The target, a bacterial DUF1905 domain-containing protein: MKNEGMKFEFSAKPYHYSATEGMVGWVFVSLPKEISIDIRNIFKCLEEGWGRLKVTAIIGNTQWQTAIWFDTKQDTYLLPLKAAVRKKECIELNKPLQVIVCV

The starting antibody Fv: VH: EVQLVQSGAEVKKPGESLKISCKGSGYSFTSYIIGWVRQMPGKGLEWMGIIVPSHSVARYSPSFQGQVTISADKSISTAYLQWSSLKASDTAMYYCARARTMTYKLLSFAYWGQGTLVTVSS VL: QSVLTQPPSVSGAPGQRVTISCTGSSSNGIRFLGFHWYQQLPGTAPKLLIYGNDKRPSGVPDRFSGSKSGTSASLAITGLQSEDEADYYCQSREVNKLILVFGGGTKLTVL

In silico complex, binder last:
């Protein structure tokens, strides 16, 4: 796939999060705070509702169109890791993962 | 080889509009920030702003916010700097410059255009 | 307003070492993220000499070096040559902001 955006490369540990006890949650990585601030300083005007920003994500050999959302509690963007990607790339919770986000 | 080629020198009168260009080649135009820098005669370099060509998002120095418009046309790999109404104080050399890397973290300018001299006089 | 202050001029004889300072004004506690240096020969566009405080782009001789201490950066030129006569600018970015700042510039004269 042709990469036409700015690349932001980082390492992060996937974690499970559920907003409500008992509900099926999501697996995320948090973008580092420094990177999140840089992205927002440039691209905040393109954010949709809930701080949503369209991106292309790259992990290992998998590249997919997705979004990041700004978490105001942490001042970081969150990248959800869908189950198909986690299975394909053998992603484990709480283990360092190399991620590229193209905005 | 990365090249930034700017449009030719301009001689204008106060109140006239102007749009100068910076054409990038030898790289993926939409992957790098382009900055604009003013140098008034006998003076130093002043950062004016940047353009992120992939989204046509411009950010400006506080000193230049509202004074100029920075834009890009990614279909022809070209960035622009424009004035709606020139003043004599706009007489200067204007450079475009490309960020060194695709990442944003340390924003230094590794590739520079040759400059466009703008002279504004009655 | 963030300011990077450089001496207006420095001079040295051929073969000598000169340094050019770049000091950030931080009256509001503002910090700078990395210092870069540019050489501007008379009548030419600026050229990147040093990026990220101390790194040289390909093609820049190792007699040019950079360093950082606190809010100050320094460009050192050893083995000074007549071709080094130029204007030198530091540049940085405010931490956590999209604000780039150039220093006022330093004219280097080779005696």

Antibody residues are marked HC (heavy chain) or LC (light chain) and numbered sequentially along each chain, rather than by an antibody scheme; unmarked residues belong to the target. All structures and effects came from comparing computed models, and none was measured.

The site combined a helical stretch, I37 to L46, with strand residues near both ends of the target. HC I33, HC V52, HC H55, HC V57 and HC Y104 covered a hydrophobic patch formed by M6, F8, I42, F43, C45, L46 and V103. Around it, HC M102 lay against K7, HC R59 hydrogen-bonded to the backbone of N41 and I42, LC N96 met I37 and N41, and LC R93 formed a salt bridge with D38.

The first variant, HC V57Y in CDR-H2, brought a predicted loss in binding. Valine had nestled against I42, C45 and L46, whereas the tyrosine could not be placed reliably. The ring may have been too large for this spot on the helix, and the starting design remained the current lead.

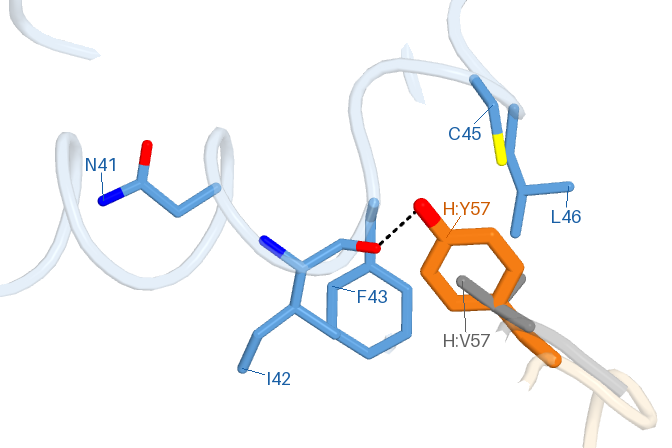
HC V57Y near I42, C45 and L46, with the old side chain in gray, the new one in orange and target residues in blue. The close-ups each come from a single predicted structure, whose polar contacts are dashed; only those that persist from model to model count as bonds in the text.

The HC S54R variant, also in CDR-H2, was predicted to bind more strongly than the current lead. Serine had only grazed G5 and V103. Arginine lay along E4 and G5 in the target's N-terminal loop, hydrogen-bonding to the backbone of E4 and pairing with its carboxylate. Its reach and charge apparently outweighed the loss of packing by HC V52 on M6 and HC Y104 on F8. The substitution was carried forward.

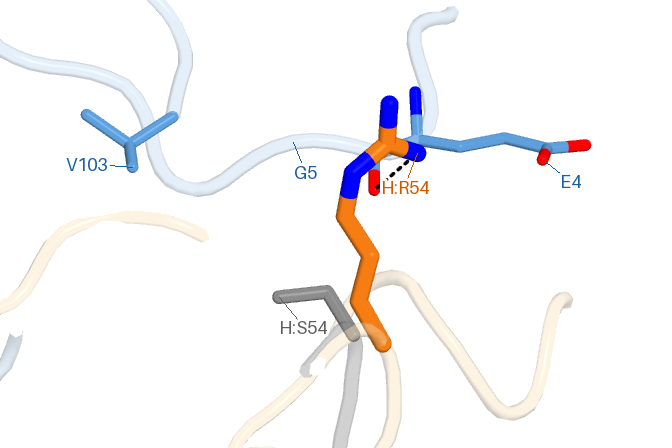
HC S54R beside target residues E4, G5 and V103.

In CDR-H3, HC T103D reduced predicted affinity. Threonine had brushed K7, and aspartate found no lasting partner. Elsewhere, HC V52 regained M6 and HC Y104 regained F8, while LC N96 lost I37. These mixed changes did not clearly explain the result, and threonine stayed.

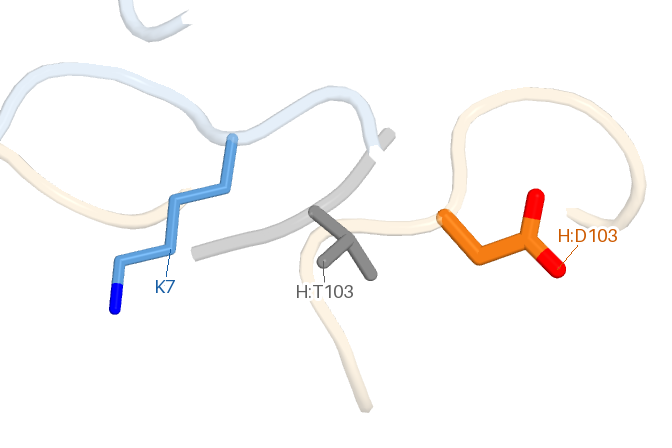
HC T103D beside target residue K7.

LC L98V, in CDR-L3, was a large upgrade to modelled binding. Leucine had made only glancing contact with N41 and I42, but the shorter valine settled against N41. Packing seen in the starting design also returned: HC V52 with M6, HC V57 with I42 and HC Y104 with F8. The smaller side chain may have let the whole interface seat better. This variant became the current lead.

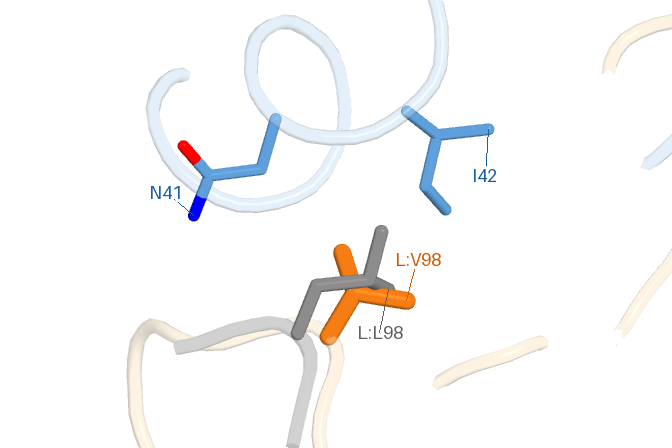
LC L98V with target residues N41 and I42.

For HC V57I, the models showed no real difference in binding. Isoleucine kept the contacts with C45 and L46 and exchanged I42 for F43. Set beside the tyrosine result, this suggested room for one more carbon on a branched aliphatic side chain, though not for a large ring. Valine was retained.

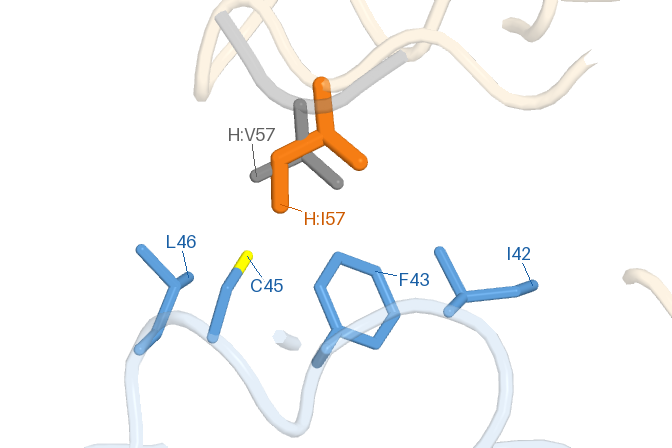
HC V57I among target residues I42, F43, C45 and L46.

The CDR-H3 variant HC Y104V was expected to bind about as strongly as the current lead. Valine reached the same partners as tyrosine, namely M6, F8, D38 and I42, although LC V98 slipped off N41. Neither the ring nor its hydroxyl seemed essential to covering this patch. The substitution was not adopted.

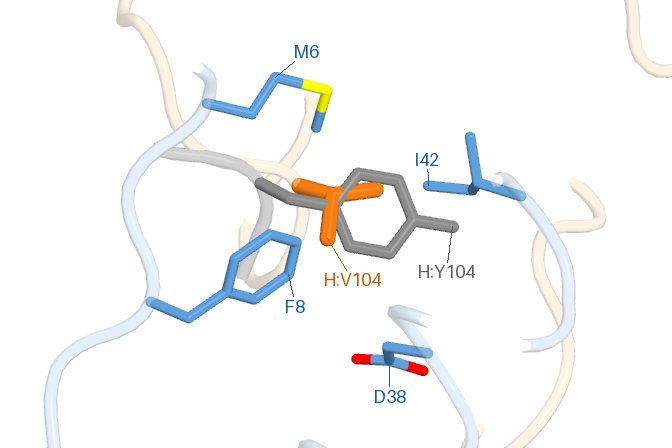
HC Y104V among target residues M6, F8, D38 and I42.

LC N96Y, in CDR-L3, was roughly neutral for predicted affinity. Tyrosine preserved the packing against I37 and added contact with E34. The hydrogen bond to N41 survived too, as it came from the antibody's backbone. Touching more of the target brought no evident benefit here, so asparagine stayed.

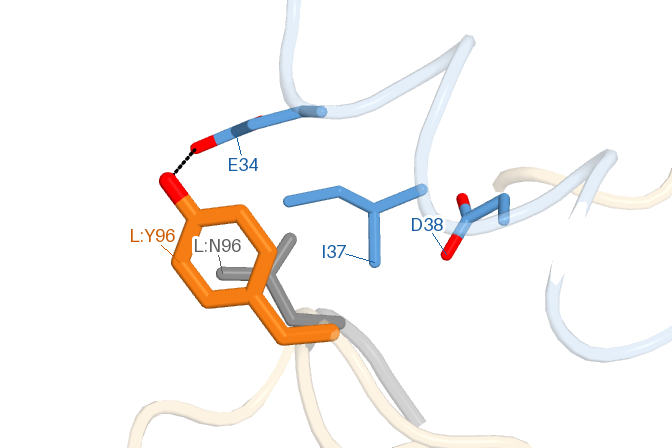
LC N96Y near target residues E34, I37 and D38.

HC R59Y, in CDR-H2, amounted to a downgrade in computed binding. Tyrosine rested against N41 and I42 but lacked arginine's hydrogen bonds to their backbone. N41 also lost its bond to LC N96 and its packing with LC V98. New contacts, from HC T103 to E9, HC Y104 to the K7 backbone and LC V95 to E34, apparently did not compensate, and the variant was set aside.

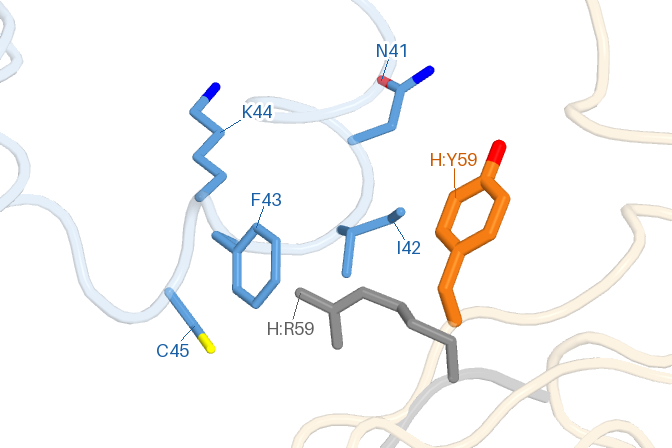
HC R59Y alongside target residues N41 to C45.

With HC M102R in CDR-H3, the predicted consequence was a gain in binding. Arginine kept methionine's packing and backbone-to-backbone hydrogen bond with K7. It also lay against E4 and hydrogen-bonded to N3 and the backbone of E4 and G5. Nearby, HC T30 gained a hydrogen bond to E4, and HC R54 packed against V103. A guanidinium group offers several donors to a loop's exposed oxygens, which probably outweighed the closeness of the positive K7. This variant became the current lead.

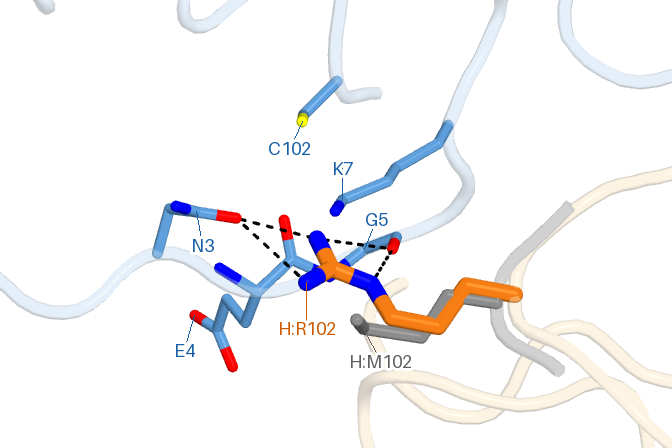
HC M102R with target residues N3, E4, G5 and K7.

The HC H55F variant, in CDR-H2, bound less strongly in the models and was dropped. Histidine had spanned F43, L46 and V103, while phenylalanine held only F43 and L46. HC R54 lost V103 as well, suggesting that a more hydrophobic ring was no substitute for contact with the target's C-terminal residue.

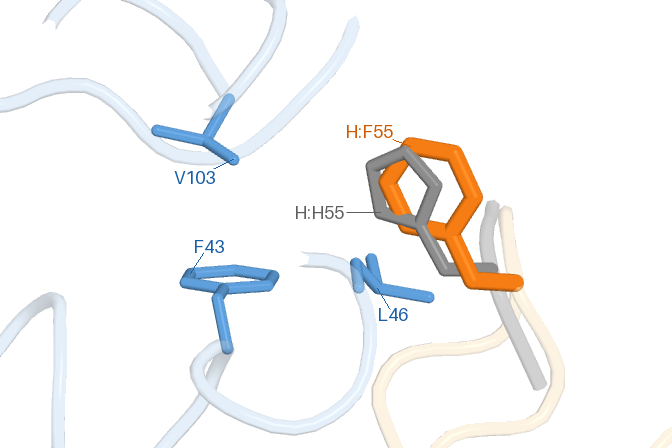
HC H55F facing target residues F43, L46 and V103.

The HC R102V substitution lowered predicted affinity. Valine maintained the packing and backbone bond with K7 but gave up every contact with N3, E4 and G5. The links from HC T30 to E4 and HC R54 to V103 also disappeared. Like methionine, valine had no side-chain donors to offer the loop, which supported the earlier reading. Arginine stayed.

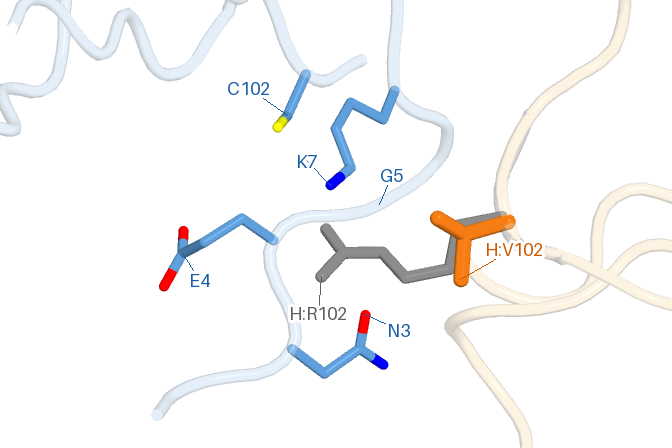
HC R102V with target residues N3, E4, G5 and K7.

LC D54N, in CDR-L2, was an essentially neutral change for modelled binding. Neither aspartate nor asparagine made sustained contact with the target, so removing the charge presumably had little to act on. The current lead was unchanged.

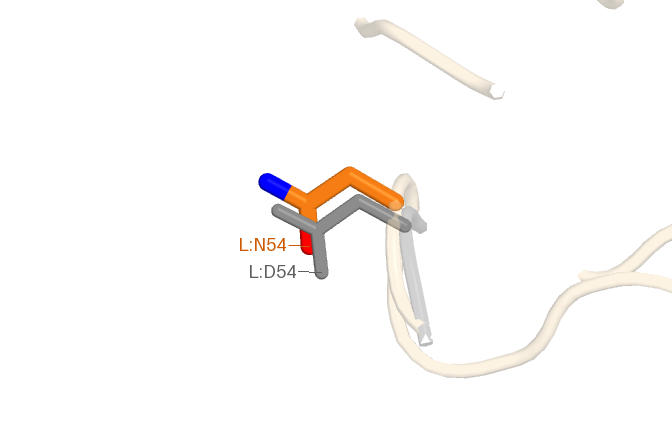
LC D54N, with no target residue close enough to be drawn.

HC R54W led to a loss in predicted binding and was not kept. Tryptophan lay against E4 and G5, but without arginine's salt bridge, backbone hydrogen bond or contact with V103. New hydrogen bonds from HC S28 and HC S31 to E4 did not make up the difference. With both serine and tryptophan trailing arginine, the position seemed to reward a long, charged donor more than bulk alone.

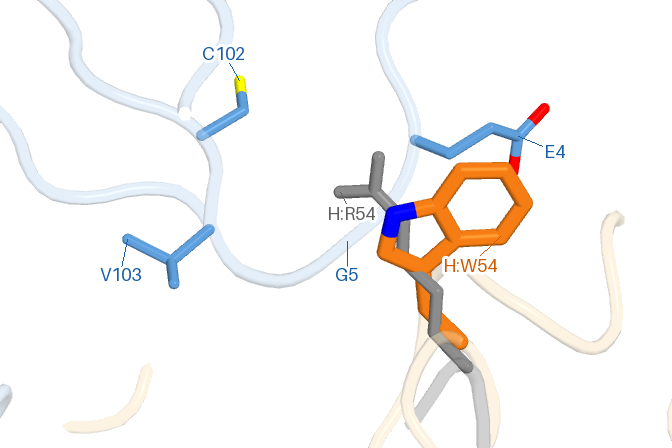
HC R54W beside target residues E4, G5 and V103.

The HC R59F variant was computed to bind about as well as the current lead, which remained in place. Phenylalanine rested on N41 and I42 without hydrogen-bonding to them, and HC V57 lost L46. Arginine's bonds therefore seemed dispensable, and their absence alone could not explain HC R59Y. Tyrosine's hydroxyl or the disturbed LC contacts may have mattered more, although the two rings were tried in different leads.

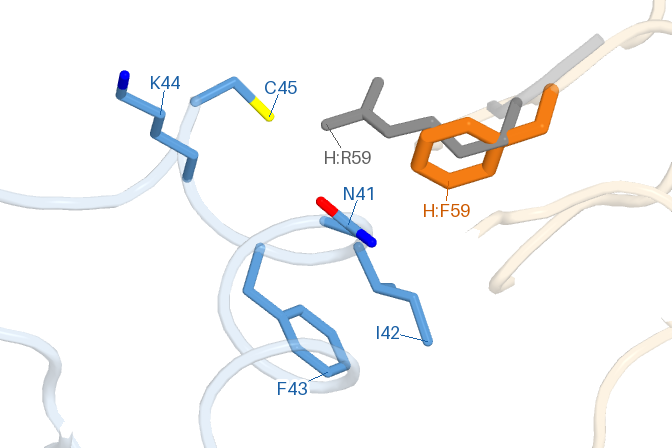
HC R59F alongside target residues N41 to C45.

HC Y104R sharply reduced predicted affinity and was rejected. In the current lead, tyrosine covered M6, D38 and I42; arginine touched only F8 and formed no salt bridge with D38. Since valine had been tolerated, the likely problem was placing a charge on a largely hydrophobic patch and leaving M6 and I42 less well covered.

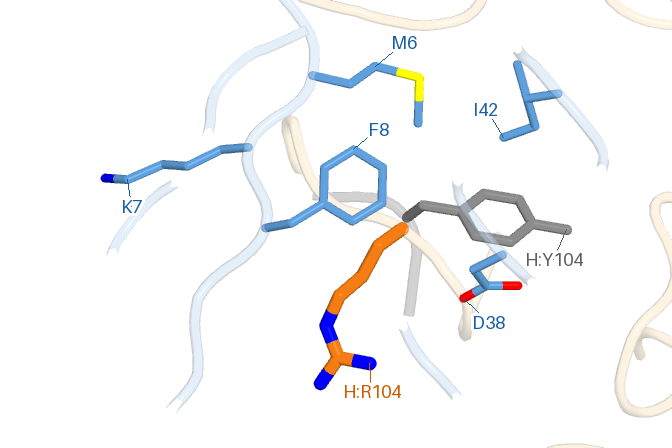
HC Y104R among target residues M6, F8, D38 and I42.

In CDR-H1, HC T30Q counted as neutral for expected binding. Glutamine leaned on E4 where threonine had hydrogen-bonded to it. HC S28 and HC S31 picked up bonds to E4, and HC S31 met G5, while HC R102 lost its bond to the E4 backbone. The exchange appeared to balance out, and threonine was retained.

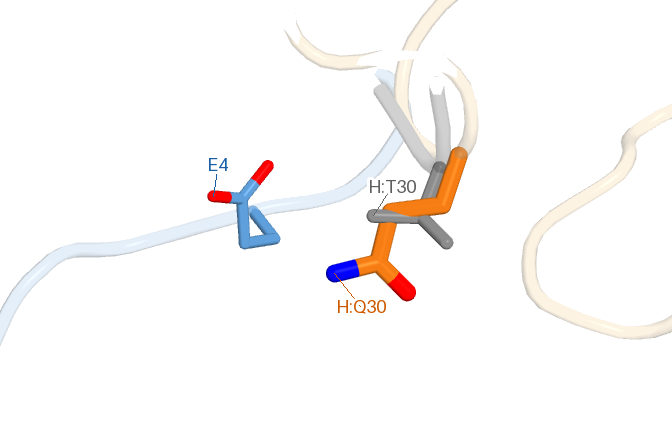
HC T30Q beside target residue E4.

HC T103K made little difference to predicted binding. Where threonine had only skimmed K7, lysine lay against E9 and formed a salt bridge with it. Such pairs at an interface's edge often barely repay the cost of shedding water and fixing a flexible side chain, which may have been the case here. Neither charge tried at this position improved on threonine, so it stayed.

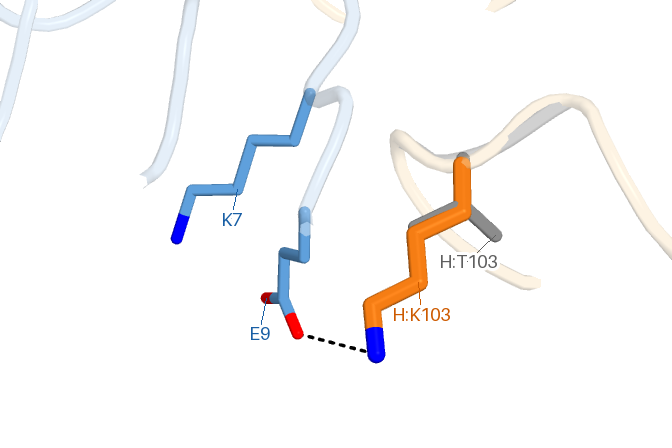
HC T103K near target residues K7 and E9.

The HC H55L variant was predicted to bind more weakly than the current lead. Leucine touched F43, L46 and V103 just as histidine had, so its own contacts did not explain the drop. As with phenylalanine, however, HC R54 lost V103. Histidine, which was kept, may have helped to position its neighbour.

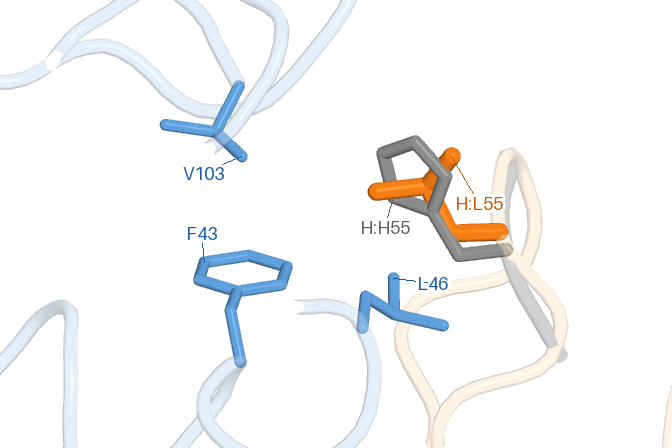
HC H55L facing target residues F43, L46 and V103.

The best design overall carried HC S54R, HC M102R and LC L98V. It was predicted to bind far better than the start, and its interface was modelled with confidence.

Its sequences: VH: EVQLVQSGAEVKKPGESLKISCKGSGYSFTSYIIGWVRQMPGKGLEWMGIIVPRHSVARYSPSFQGQVTISADKSISTAYLQWSSLKASDTAMYYCARARTRTYKLLSFAYWGQGTLVTVSS VL: QSVLTQPPSVSGAPGQRVTISCTGSSSNGIRFLGFHWYQQLPGTAPKLLIYGNDKRPSGVPDRFSGSKSGTSASLAITGLQSEDEADYYCQSREVNKVILVFGGGTKLTVL

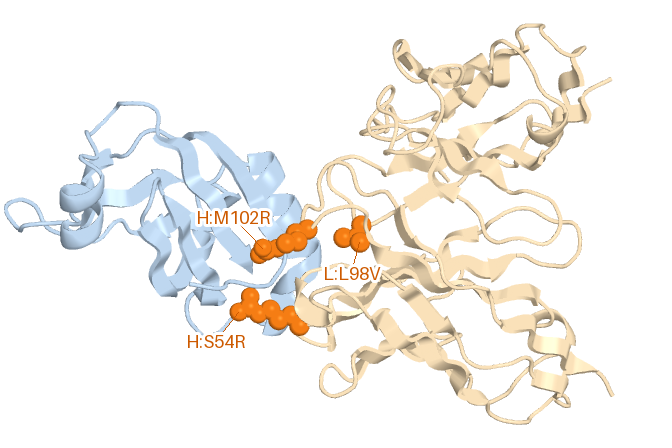
The final complex, with the target in pale blue, the antibody in pale orange, and HC S54R, HC M102R and LC L98V as orange spheres.

For this target, the predictions favored a closely fitted, uncharged centre over M6, I42, F43, L46 and V103. That meant valine or isoleucine at HC 57, histidine at HC 55, and a side chain capable of hydrophobic packing, such as tyrosine or valine, at HC 104. HC I33, HC V52 and the salt bridge from LC R93 to D38 also belonged to the final interface, but were never varied. Along the helix, the models preferred a compact valine at LC 98 against N41 and accepted arginine or phenylalanine at HC 59. At the loop from N3 to G5, they favored arginines at HC 54 and HC 102, which could donate hydrogen bonds to the backbone and complement the charge of E4.

The predictions argued against tyrosine at HC 57 or HC 59, phenylalanine or leucine at HC 55, aspartate at HC 103, hydrophobic replacements for either loop-binding arginine and, above all, arginine at HC 104. Extra peripheral contacts with E9 or E34 offered no clear predicted advantage.